The target is a type III secretion system chaperone from Methylobacterium, or possibly one domain of it. Its binding site consists mainly of beta strands, bordered by loops and helical residues.

Target sequence: MERVLEEIMSQIGPMDDDIQTVLRMTDGRWIVRFGEIDVEVEHDPATNRLMFSTLIAPVPPGRAAEVLEALLLYAMAWRETGGVRMALNGPGGAVVQMADVFAPDADARTVVTVARNLAGRVPFWHDFLVAQSQAAGAPQAGAPGSFAFETMIRG

Starting minibinder, 93 residues: SLFVRISGPEALEVNRKSLRAALDYSEEGLEEAYVAAISEDGSIVWIKLPEDSEEAIEDLRRAVELLEAGSPEAEEAVQEFLDKYGELIAVRR

Predicted complex (target, then binder):
């Protein structure tokens, strides 16, 4: 199991000019660094899939509803995302980008292709989150707490 | 360029960002790192760190800090680090 992934991951460094290093972590994760962007690869034995993830950035305070809506709409567009999906890495956490493949179908080229695709998409999502953070300083239309108004009235 | 020799007379060009990446992850439990070093035959260097290798992490930190500072001692520090922990793996194009 770990030996199959080790065999694959030991081959990928020379396969892409942007891979700077491949790291094996004691917790079973592998890290592929493309320039300044890290892609995590991990085998899930329960599903026998290779799980790929890339950390993007924290959700900007004050813009969580808008960011999360966009991520959910992206998930619905699965026909257009090439198997890429977005998630949070925990409560109040960061936006992560994920993909997966069935491990028996994976080879070194597949791993490089999926990992590079995730790394290539990071600037788009990062720019999106930065734009949301800048918008968080803008005055909102309407009254403060208008969506909480019904709750206060019941009191 | 920074050149080193591992297990032989051949000079290898070390990718300093590969060493930085290994250091960045060293506190999270790094087991192995494939550090890019290029020779005439395309060799790649593996670094294998024991789970409780505080000495190896400190040696790596020293080498990376000297390298990034542009210190005249950097080449020797990187060479000593890779002599202790590095293993050459032949990779064909």
């Amino acid at each position: 199991m770990e030996r199959v992934l080790e065999e694959i991951m030991s081959q990928i460094g020379p396969m892409d000019d942007d891979i700077q290093t491949v790291l094996r972590m004691t917790d079973g994760r592998w890290i592929v660094r493309f320039g300044e962007i890290d892609v995590e690869v991990e085998h899930d034995p329960a599903t026998n899939r290779l799980m790929f993830s890339t950390l993007i950035a924290p959700v900007p305070p004050g813009r969580a509803a808008e960011v999360l809506e966009a991520l959910l709409l992206y998930a619905m567009a699965w026909r257009e995302t090439g198997g890429v999906r977005m998630a949070l890495n925990g409560p109040g956490g960061a936006v992560v980008q994920m993909a997966d493949v069935f491990a028996p179908d994976a080879d070194a080229r597949t791993v490089v292709t999926v990992a590079r695709n995730l790394a290539g998409r990071v600037p788009f999502w990062h720019d999106f989150l930065v734009a949301q953070s800048q918008a968080a300083g803008a005055p909102q239309a309407g009254a403060p707490g208008s969506f909480a108004f019904e709750t206060m009235i019941r009191g | 360029s920074l050149f080193v020799r591992i297990s032989g007379p051949e000079a290898l060009e070390v990718n300093r960002k590969s060493l930085r990446a290994a250091l960045d992850y060293s506190e999270e439990g790094l087991e192995e790192a494939y550090v890019a070093a290029i020779s005439e035959d395309g060799s790649i260097v593996w670094i294998k760190l024991p789970e409780d290798s505080e000495e190896a992490i400190e040696d790596l930190r020293r080498a990376v800090e000297l390298l990034e500072a542009g210190s005249p001692e950097a080449e020797e520090a990187v060479q000593e680090f890779l002599d202790k922990y590095g293993e050459l793996i032949a990779v064909r194009r």

The binder's first strand pairs with the target's backbone at Val22 and Arg24, while its first helix lies across target residues including Thr21, Leu23 and Arg33. Each round makes one or more swaps in the incumbent, the best binder so far. All structures and binding outcomes here come from computation, and none has been measured.

Round 1. Binder Tyr34, in the first strand, rests against target Ser10, Val22 and Trp30, and its backbone hydrogen-bonds to target Thr21 and Val22. What does Tyr34 to Asn do?

Prediction: The swap is predicted to impair binding greatly, so the starting design stays. No reliable bound arrangement emerges. Small, polar asparagine probably cannot replace the ring against this largely nonpolar patch.

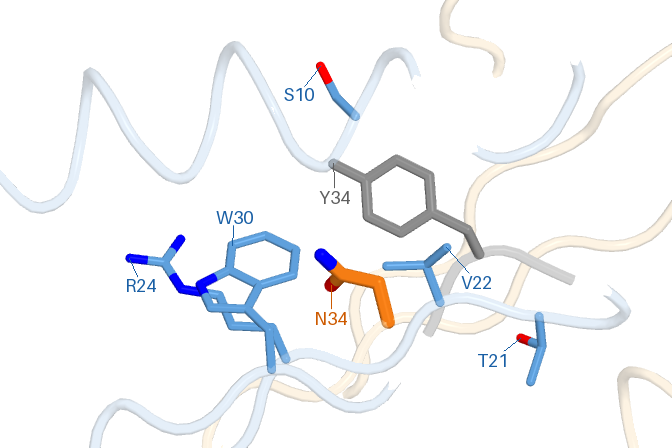
Tyr34 to Asn is overlaid on the earlier pose, with the old side chain gray, the new one orange, and target Ser10, Thr21, Val22, Arg24 and Trp30 blue. Here and below, any dashes link polar atoms that lie close in one sampled model; only those that persist from model to model count as bonds in the text.

Round 2. Binder Glu87, in the third strand, has no lasting contact with the target. What follows from Glu87 to Lys?

Prediction: This charge reversal is predicted to improve binding greatly, and Lys87 is kept. Lysine makes no stable contact either, so the contacts do not explain the gain.

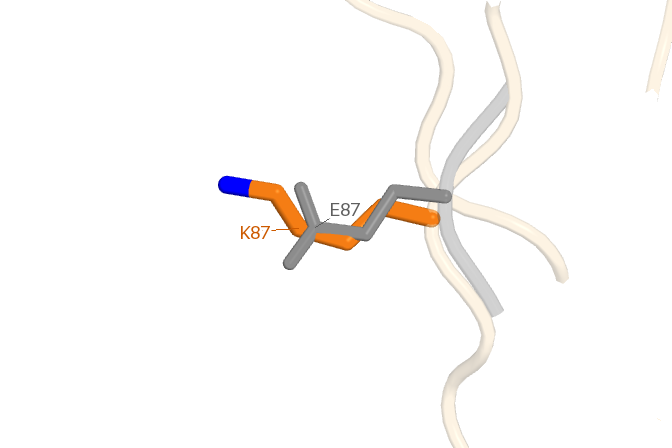
Glu87 to Lys is shown, with no target residue close enough to draw.

Round 3. Binder Trp46, in the second strand, covers target Gly13, Pro14, Ile19 and Thr21. How does Trp46 to Lys fare?

Prediction: Lysine is predicted to impair binding severely, and Trp46 stays. The variant has no convincing placement on the target, likely because a thin, charged chain cannot cover this surface as a broad ring does.

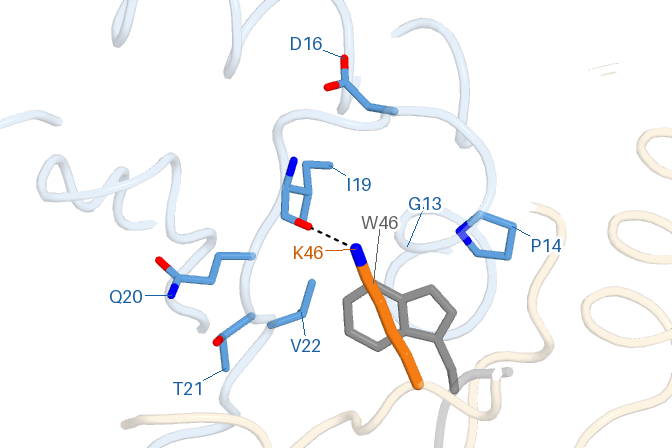
Trp46 to Lys appears among target residues including Gly13, Pro14, Ile19 and Thr21.

Round 4. Binder Val35, in the first strand, only grazes target Thr21. What happens with Val35 to Ile?

Prediction: The swap is predicted to impair binding and is dropped. Isoleucine brushes target Gln20 and Thr21. Binder Ala36 gains a backbone hydrogen bond with target Gln20, while binder Tyr34 loses its bond to target Thr21. The added bulk may shift the strand unfavorably.

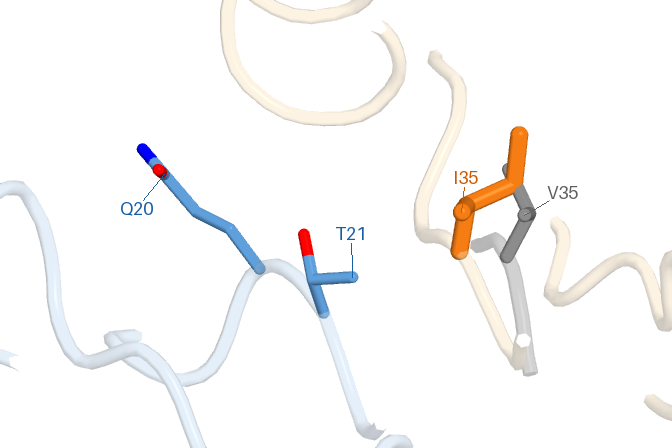
Val35 to Ile is shown beside target Gln20 and Thr21.

Round 5. Binder Ser18, in the first helix, hydrogen-bonds to the backbone of target Gln20, a residue that binder Ala36 just reaches from the first strand. What comes of Ser18 to Ala with Ala36 to Arg?

Prediction: The pair is predicted to improve binding, and both join the incumbent. The Ala18 backbone bonds to target Thr21. Arg36 lies against target Asp17 and Gln20, hydrogen-bonding to the backbone of each. Binder Arg92 gains a salt bridge with target Asp17 and a bond to the target's Pro14 backbone, while binder Tyr34 loses its bond to target Thr21. The wider polar network may explain the gain, but neither swap can be credited alone.

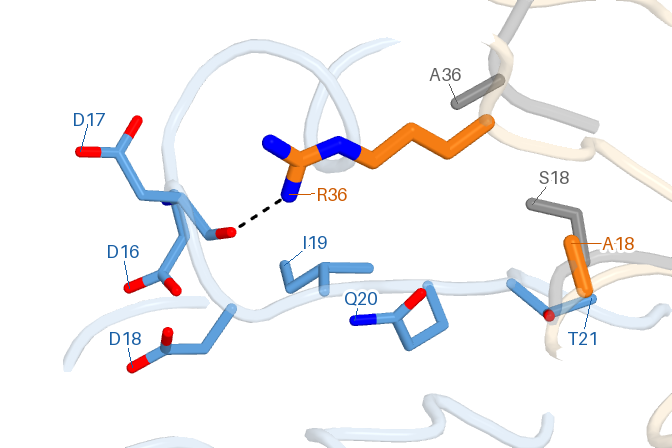
Ser18 to Ala and Ala36 to Arg appear with target Asp16 through Thr21.

Round 6. Binder Ala18 now bonds through its backbone to target Thr21. What does Ala18 to Leu do?

Prediction: Leucine is predicted to impair binding sharply, so Ala18 remains. It leans on target Gln20, but the backbone bond disappears, as does binder Ala21's contact with target Thr21. A bigger side chain probably wedges the helix away.

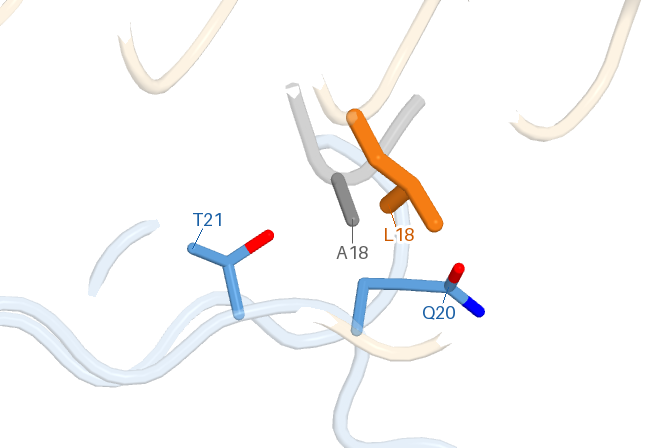
Ala18 to Leu is drawn with target Gln20 and Thr21.

Round 7. Binder Tyr25, in the first helix, lies against target Leu23, Met25, Ile31 and Asp38, hydrogen-bonding to the last. Binder Ala90, in the third strand, skims target Pro14. How do Tyr25 to Glu and Ala90 to Val fare?

Prediction: Together they are predicted to impair binding greatly, and neither is kept. Glu25 still touches target Leu23 and Met25 but puts a negative charge near target Asp38; Val90 has no lasting contact. Binder Glu28 loses its salt bridge to target Arg29, and binder Arg92 its bond to target Pro14. Ring loss and repulsion are plausible causes, though the swaps are not separated.

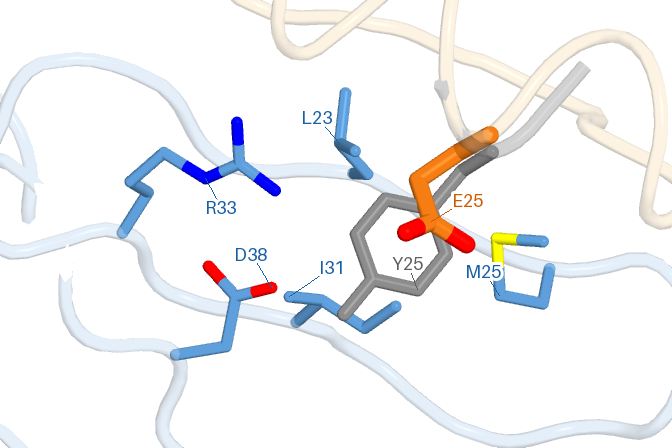
Tyr25 to Glu is shown with target Leu23, Met25, Ile31, Arg33 and Asp38.

Round 8. Binder Ala18 bonds to target Thr21, and binder Leu30, in the loop after the first helix, touches target Leu23. What about Ala18 to Asn with Leu30 to His?

Prediction: The combination is predicted to impair binding severely and is discarded. Asn18 hydrogen-bonds to target Gln20, His30 meets target Met25, and binder Ala90 settles on target Pro14. However, binder Ala21, Tyr25 and Tyr34 lose packing against target Thr21, Asp38 and Trp30, respectively. Crowding at position 18 would fit the leucine result, but histidine may contribute too.

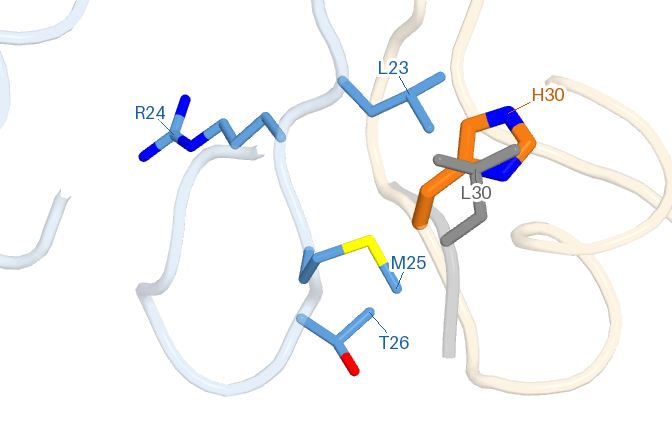
Leu30 to His appears beside target Leu23 through Thr26.

Round 9. Binder Glu32, in the first strand, pairs backbones and forms a salt bridge with target Arg24, but sits near the like-charged target Glu6. What does Glu32 to Trp do?

Prediction: Tryptophan is predicted to impair binding greatly, and Glu32 stays. The backbone pairing survives and the ring meets target Val22, Arg24 and Trp30, but the salt bridge goes and binder Tyr34 loses contact with target Trp30. The two binder rings may compete for room.

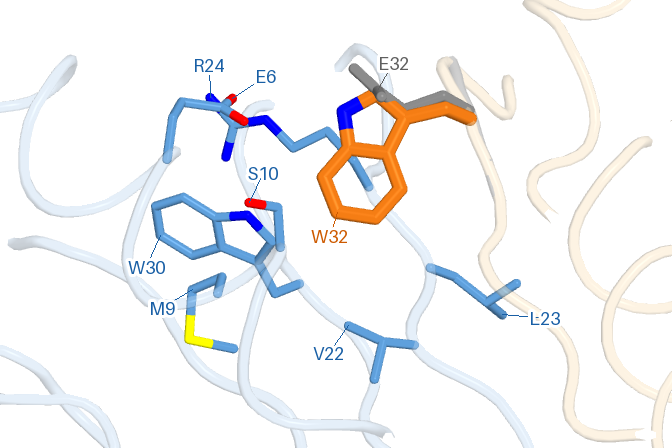
Glu32 to Trp is drawn among target residues including Glu6, Val22, Arg24 and Trp30.

Round 10. Binder Gly29, in the loop before the first strand, hydrogen-bonds through its backbone to target Thr26. How does Gly29 to Pro fare?

Prediction: It is predicted to impair binding, so glycine remains. Proline rests on target Thr26 and keeps only part of that bonding. Binder Glu28 and Leu30 gain contact with target Met25, while binder Tyr34 loses target Trp30. Proline's rigid backbone may distort the turn.

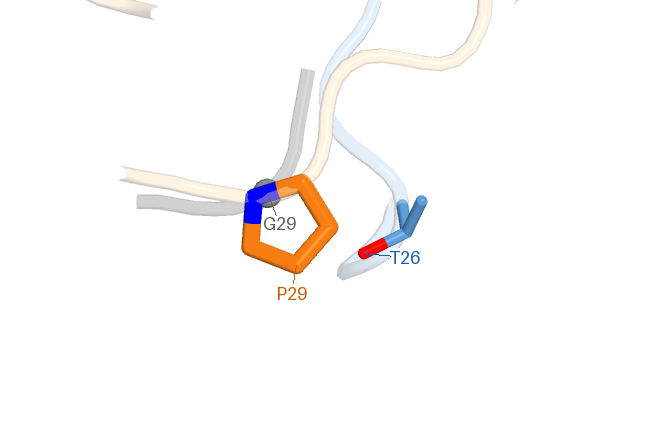
Gly29 to Pro is shown next to target Thr26.

Round 11. Binder Glu51 lies in a loop with no persistent target contact. What follows from Glu51 to Leu?

Prediction: Leucine is predicted to improve binding and enters the incumbent. It has no persistent contact either, leaving the gain unexplained by the interface.

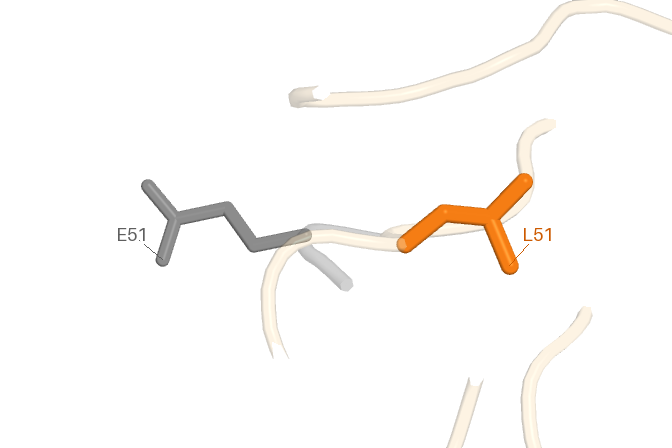
Glu51 to Leu appears with no target residue near enough to draw.

Round 12. Binder Ala21, in the first helix, touches target Thr21 and Arg33, while binder Arg36 bonds to the backbones of target Asp17 and Gln20. What do Ala21 to Val and Arg36 to Lys do?

Prediction: Binding is predicted to stay about the same, and the incumbent stands. Both new residues keep those contacts, although binder Asp24 loses its salt bridge with target Arg33. Similar chemistry probably serves similar roles.

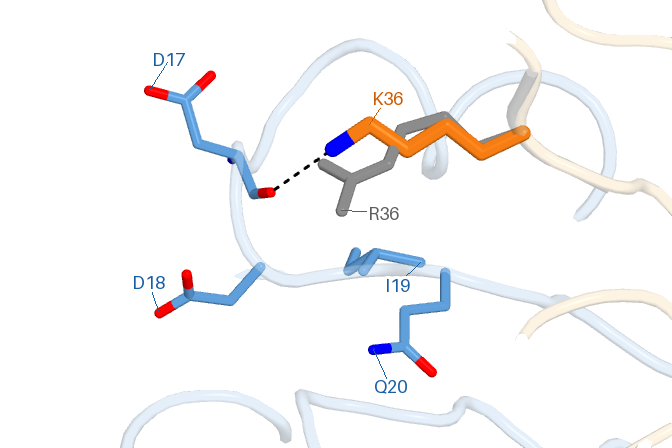
Arg36 to Lys is drawn with target Asp17 through Gln20.

Round 13. Binder Glu28, at the end of the first helix, forms a salt bridge with target Arg29. What happens with Glu28 to Gln?

Prediction: Little change in binding is predicted, and Glu28 stays. Glutamine hydrogen-bonds to the same arginine, suggesting that a neutral polar partner suffices.

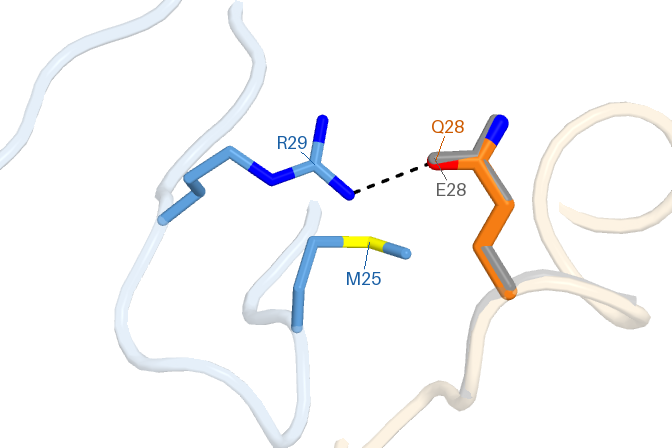
Glu28 to Gln appears with target Met25 and Arg29.

Round 14. Binder Glu32 still holds target Arg24 while lying near target Glu6. How does Glu32 to His fare?

Prediction: The swap is predicted to leave binding roughly unchanged and is not adopted. Histidine keeps the packing and backbone pairing with target Arg24, and both it and binder Tyr34 hydrogen-bond to target Glu6. These bonds and the relief of repulsion may offset the lost salt bridge.

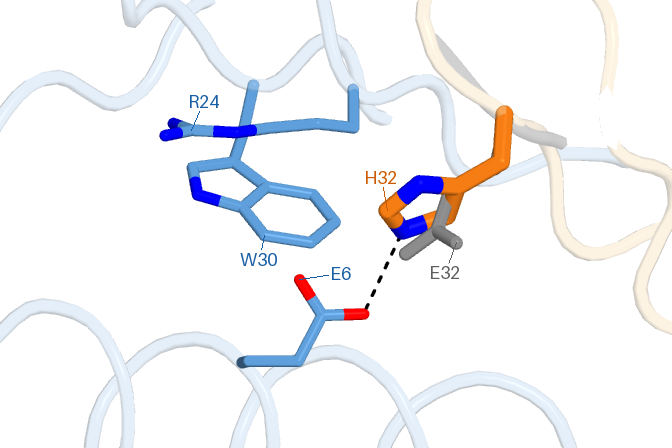
Glu32 to His is shown with target Glu6, Arg24 and Trp30.

Round 15. Binder Ala90 makes only glancing contact with target Pro14. What does Ala90 to Ile do?

Prediction: Predicted binding holds about level, so Ala90 remains. Isoleucine finds no stable contact. Binder Val91 gains packing on target Pro14 as binder Arg92 loses its bond there, perhaps an even trade.

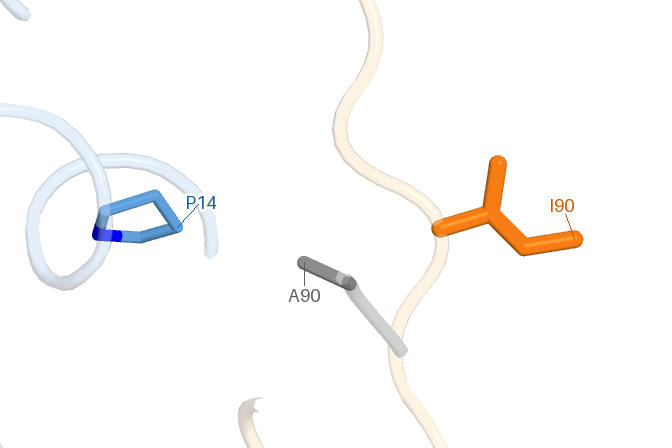
Ala90 to Ile is drawn beside target Pro14.

Round 16. Binder Arg92, in the third strand, bonds to the target's Pro14 backbone and forms a salt bridge with target Asp17. What comes of Arg92 to Glu?

Prediction: The reversal is predicted to make little difference to binding, and Arg92 stays. Glutamate rests on target Pro14 near the like-charged target Asp17, and binder Trp46 loses contact with target Thr21. The contacts do not explain this tolerance.

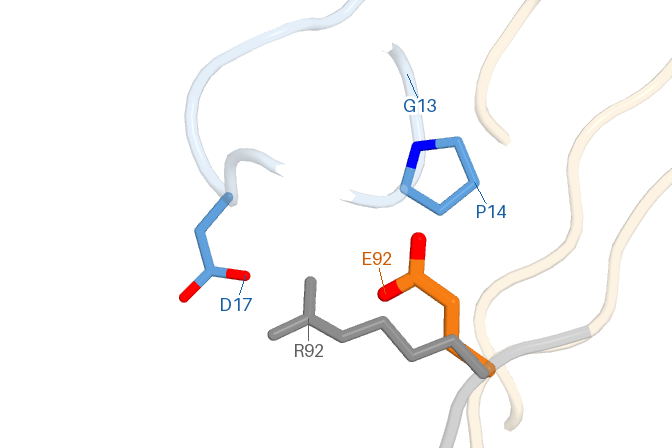
Arg92 to Glu appears with target Gly13, Pro14 and Asp17.

Round 17. Binder Ala22, in the first helix, lightly brushes target Leu23. What happens with Ala22 to Tyr?

Prediction: Tyrosine is predicted to impair binding greatly and is dropped. It touches target Thr21 and Leu23 and hydrogen-bonds to the former. Yet binder Lys17 loses target Gln20, and binder Ala18 and Ala21 lose target Thr21, suggesting that the ring lifts the helix.

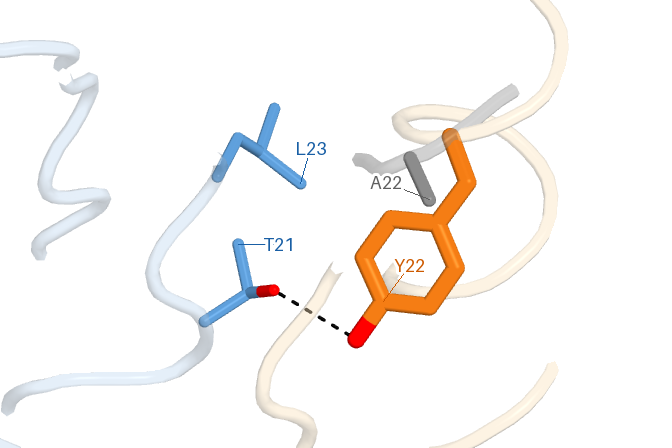
Ala22 to Tyr is shown with target Thr21 and Leu23.

Round 18. Binder Tyr34 still lies against target Ser10, Val22 and Trp30, pairing backbones with the valine. How does Tyr34 to Phe fare?

Prediction: Binding is predicted to be essentially unchanged, and Tyr34 stays. Phenylalanine preserves these contacts. Together with the asparagine result, this suggests that the ring matters and the hydroxyl is dispensable.

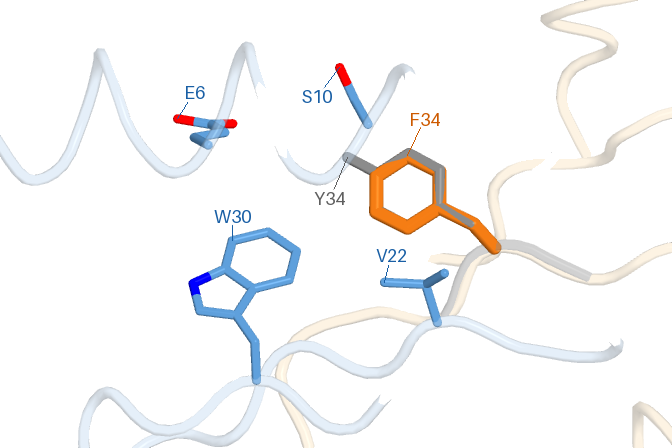
Tyr34 to Phe is drawn with target Glu6, Ser10, Val22 and Trp30.

The best design overall carries Ser18 to Ala, Ala36 to Arg, Glu51 to Leu and Glu87 to Lys, and is predicted to bind far better than the start.

Final sequence: SLFVRISGPEALEVNRKALRAALDYSEEGLEEAYVRAISEDGSIVWIKLPLDSEEAIEDLRRAVELLEAGSPEAEEAVQEFLDKYGKLIAVRR

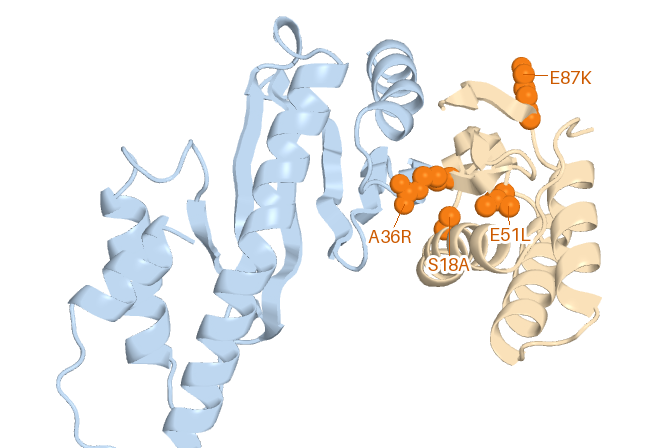
The final complex shows the target in pale blue and the binder in pale orange, with side chains that differ from the start as orange spheres.

For this target, the predictions favor a binder whose backbone at positions 29 to 36 pairs with target Thr26, Arg24, Val22 and Gln20. Aromatic side chains appear to carry the packing: Tyr or Phe at 34 against target Val22 and Trp30, Trp46 over target Pro14 and Ile19, and probably Tyr25 over target Leu23, Met25 and Ile31. They also favor small residues at binder positions 18 and 22, Gly29, Val35, and Arg or Lys at 36, though position 36 changes only in paired swaps. Binder Lys87 and Leu51 help predicted binding without lasting contact, whereas the salt bridges at binder positions 28, 32 and 92 each appear replaceable.

The changes to avoid are trading the interface rings for small polar or charged residues, stiffening the glycine turn, and adding too much bulk at binder positions 18, 22, 32 or 35, where new contacts tend to cost existing ones.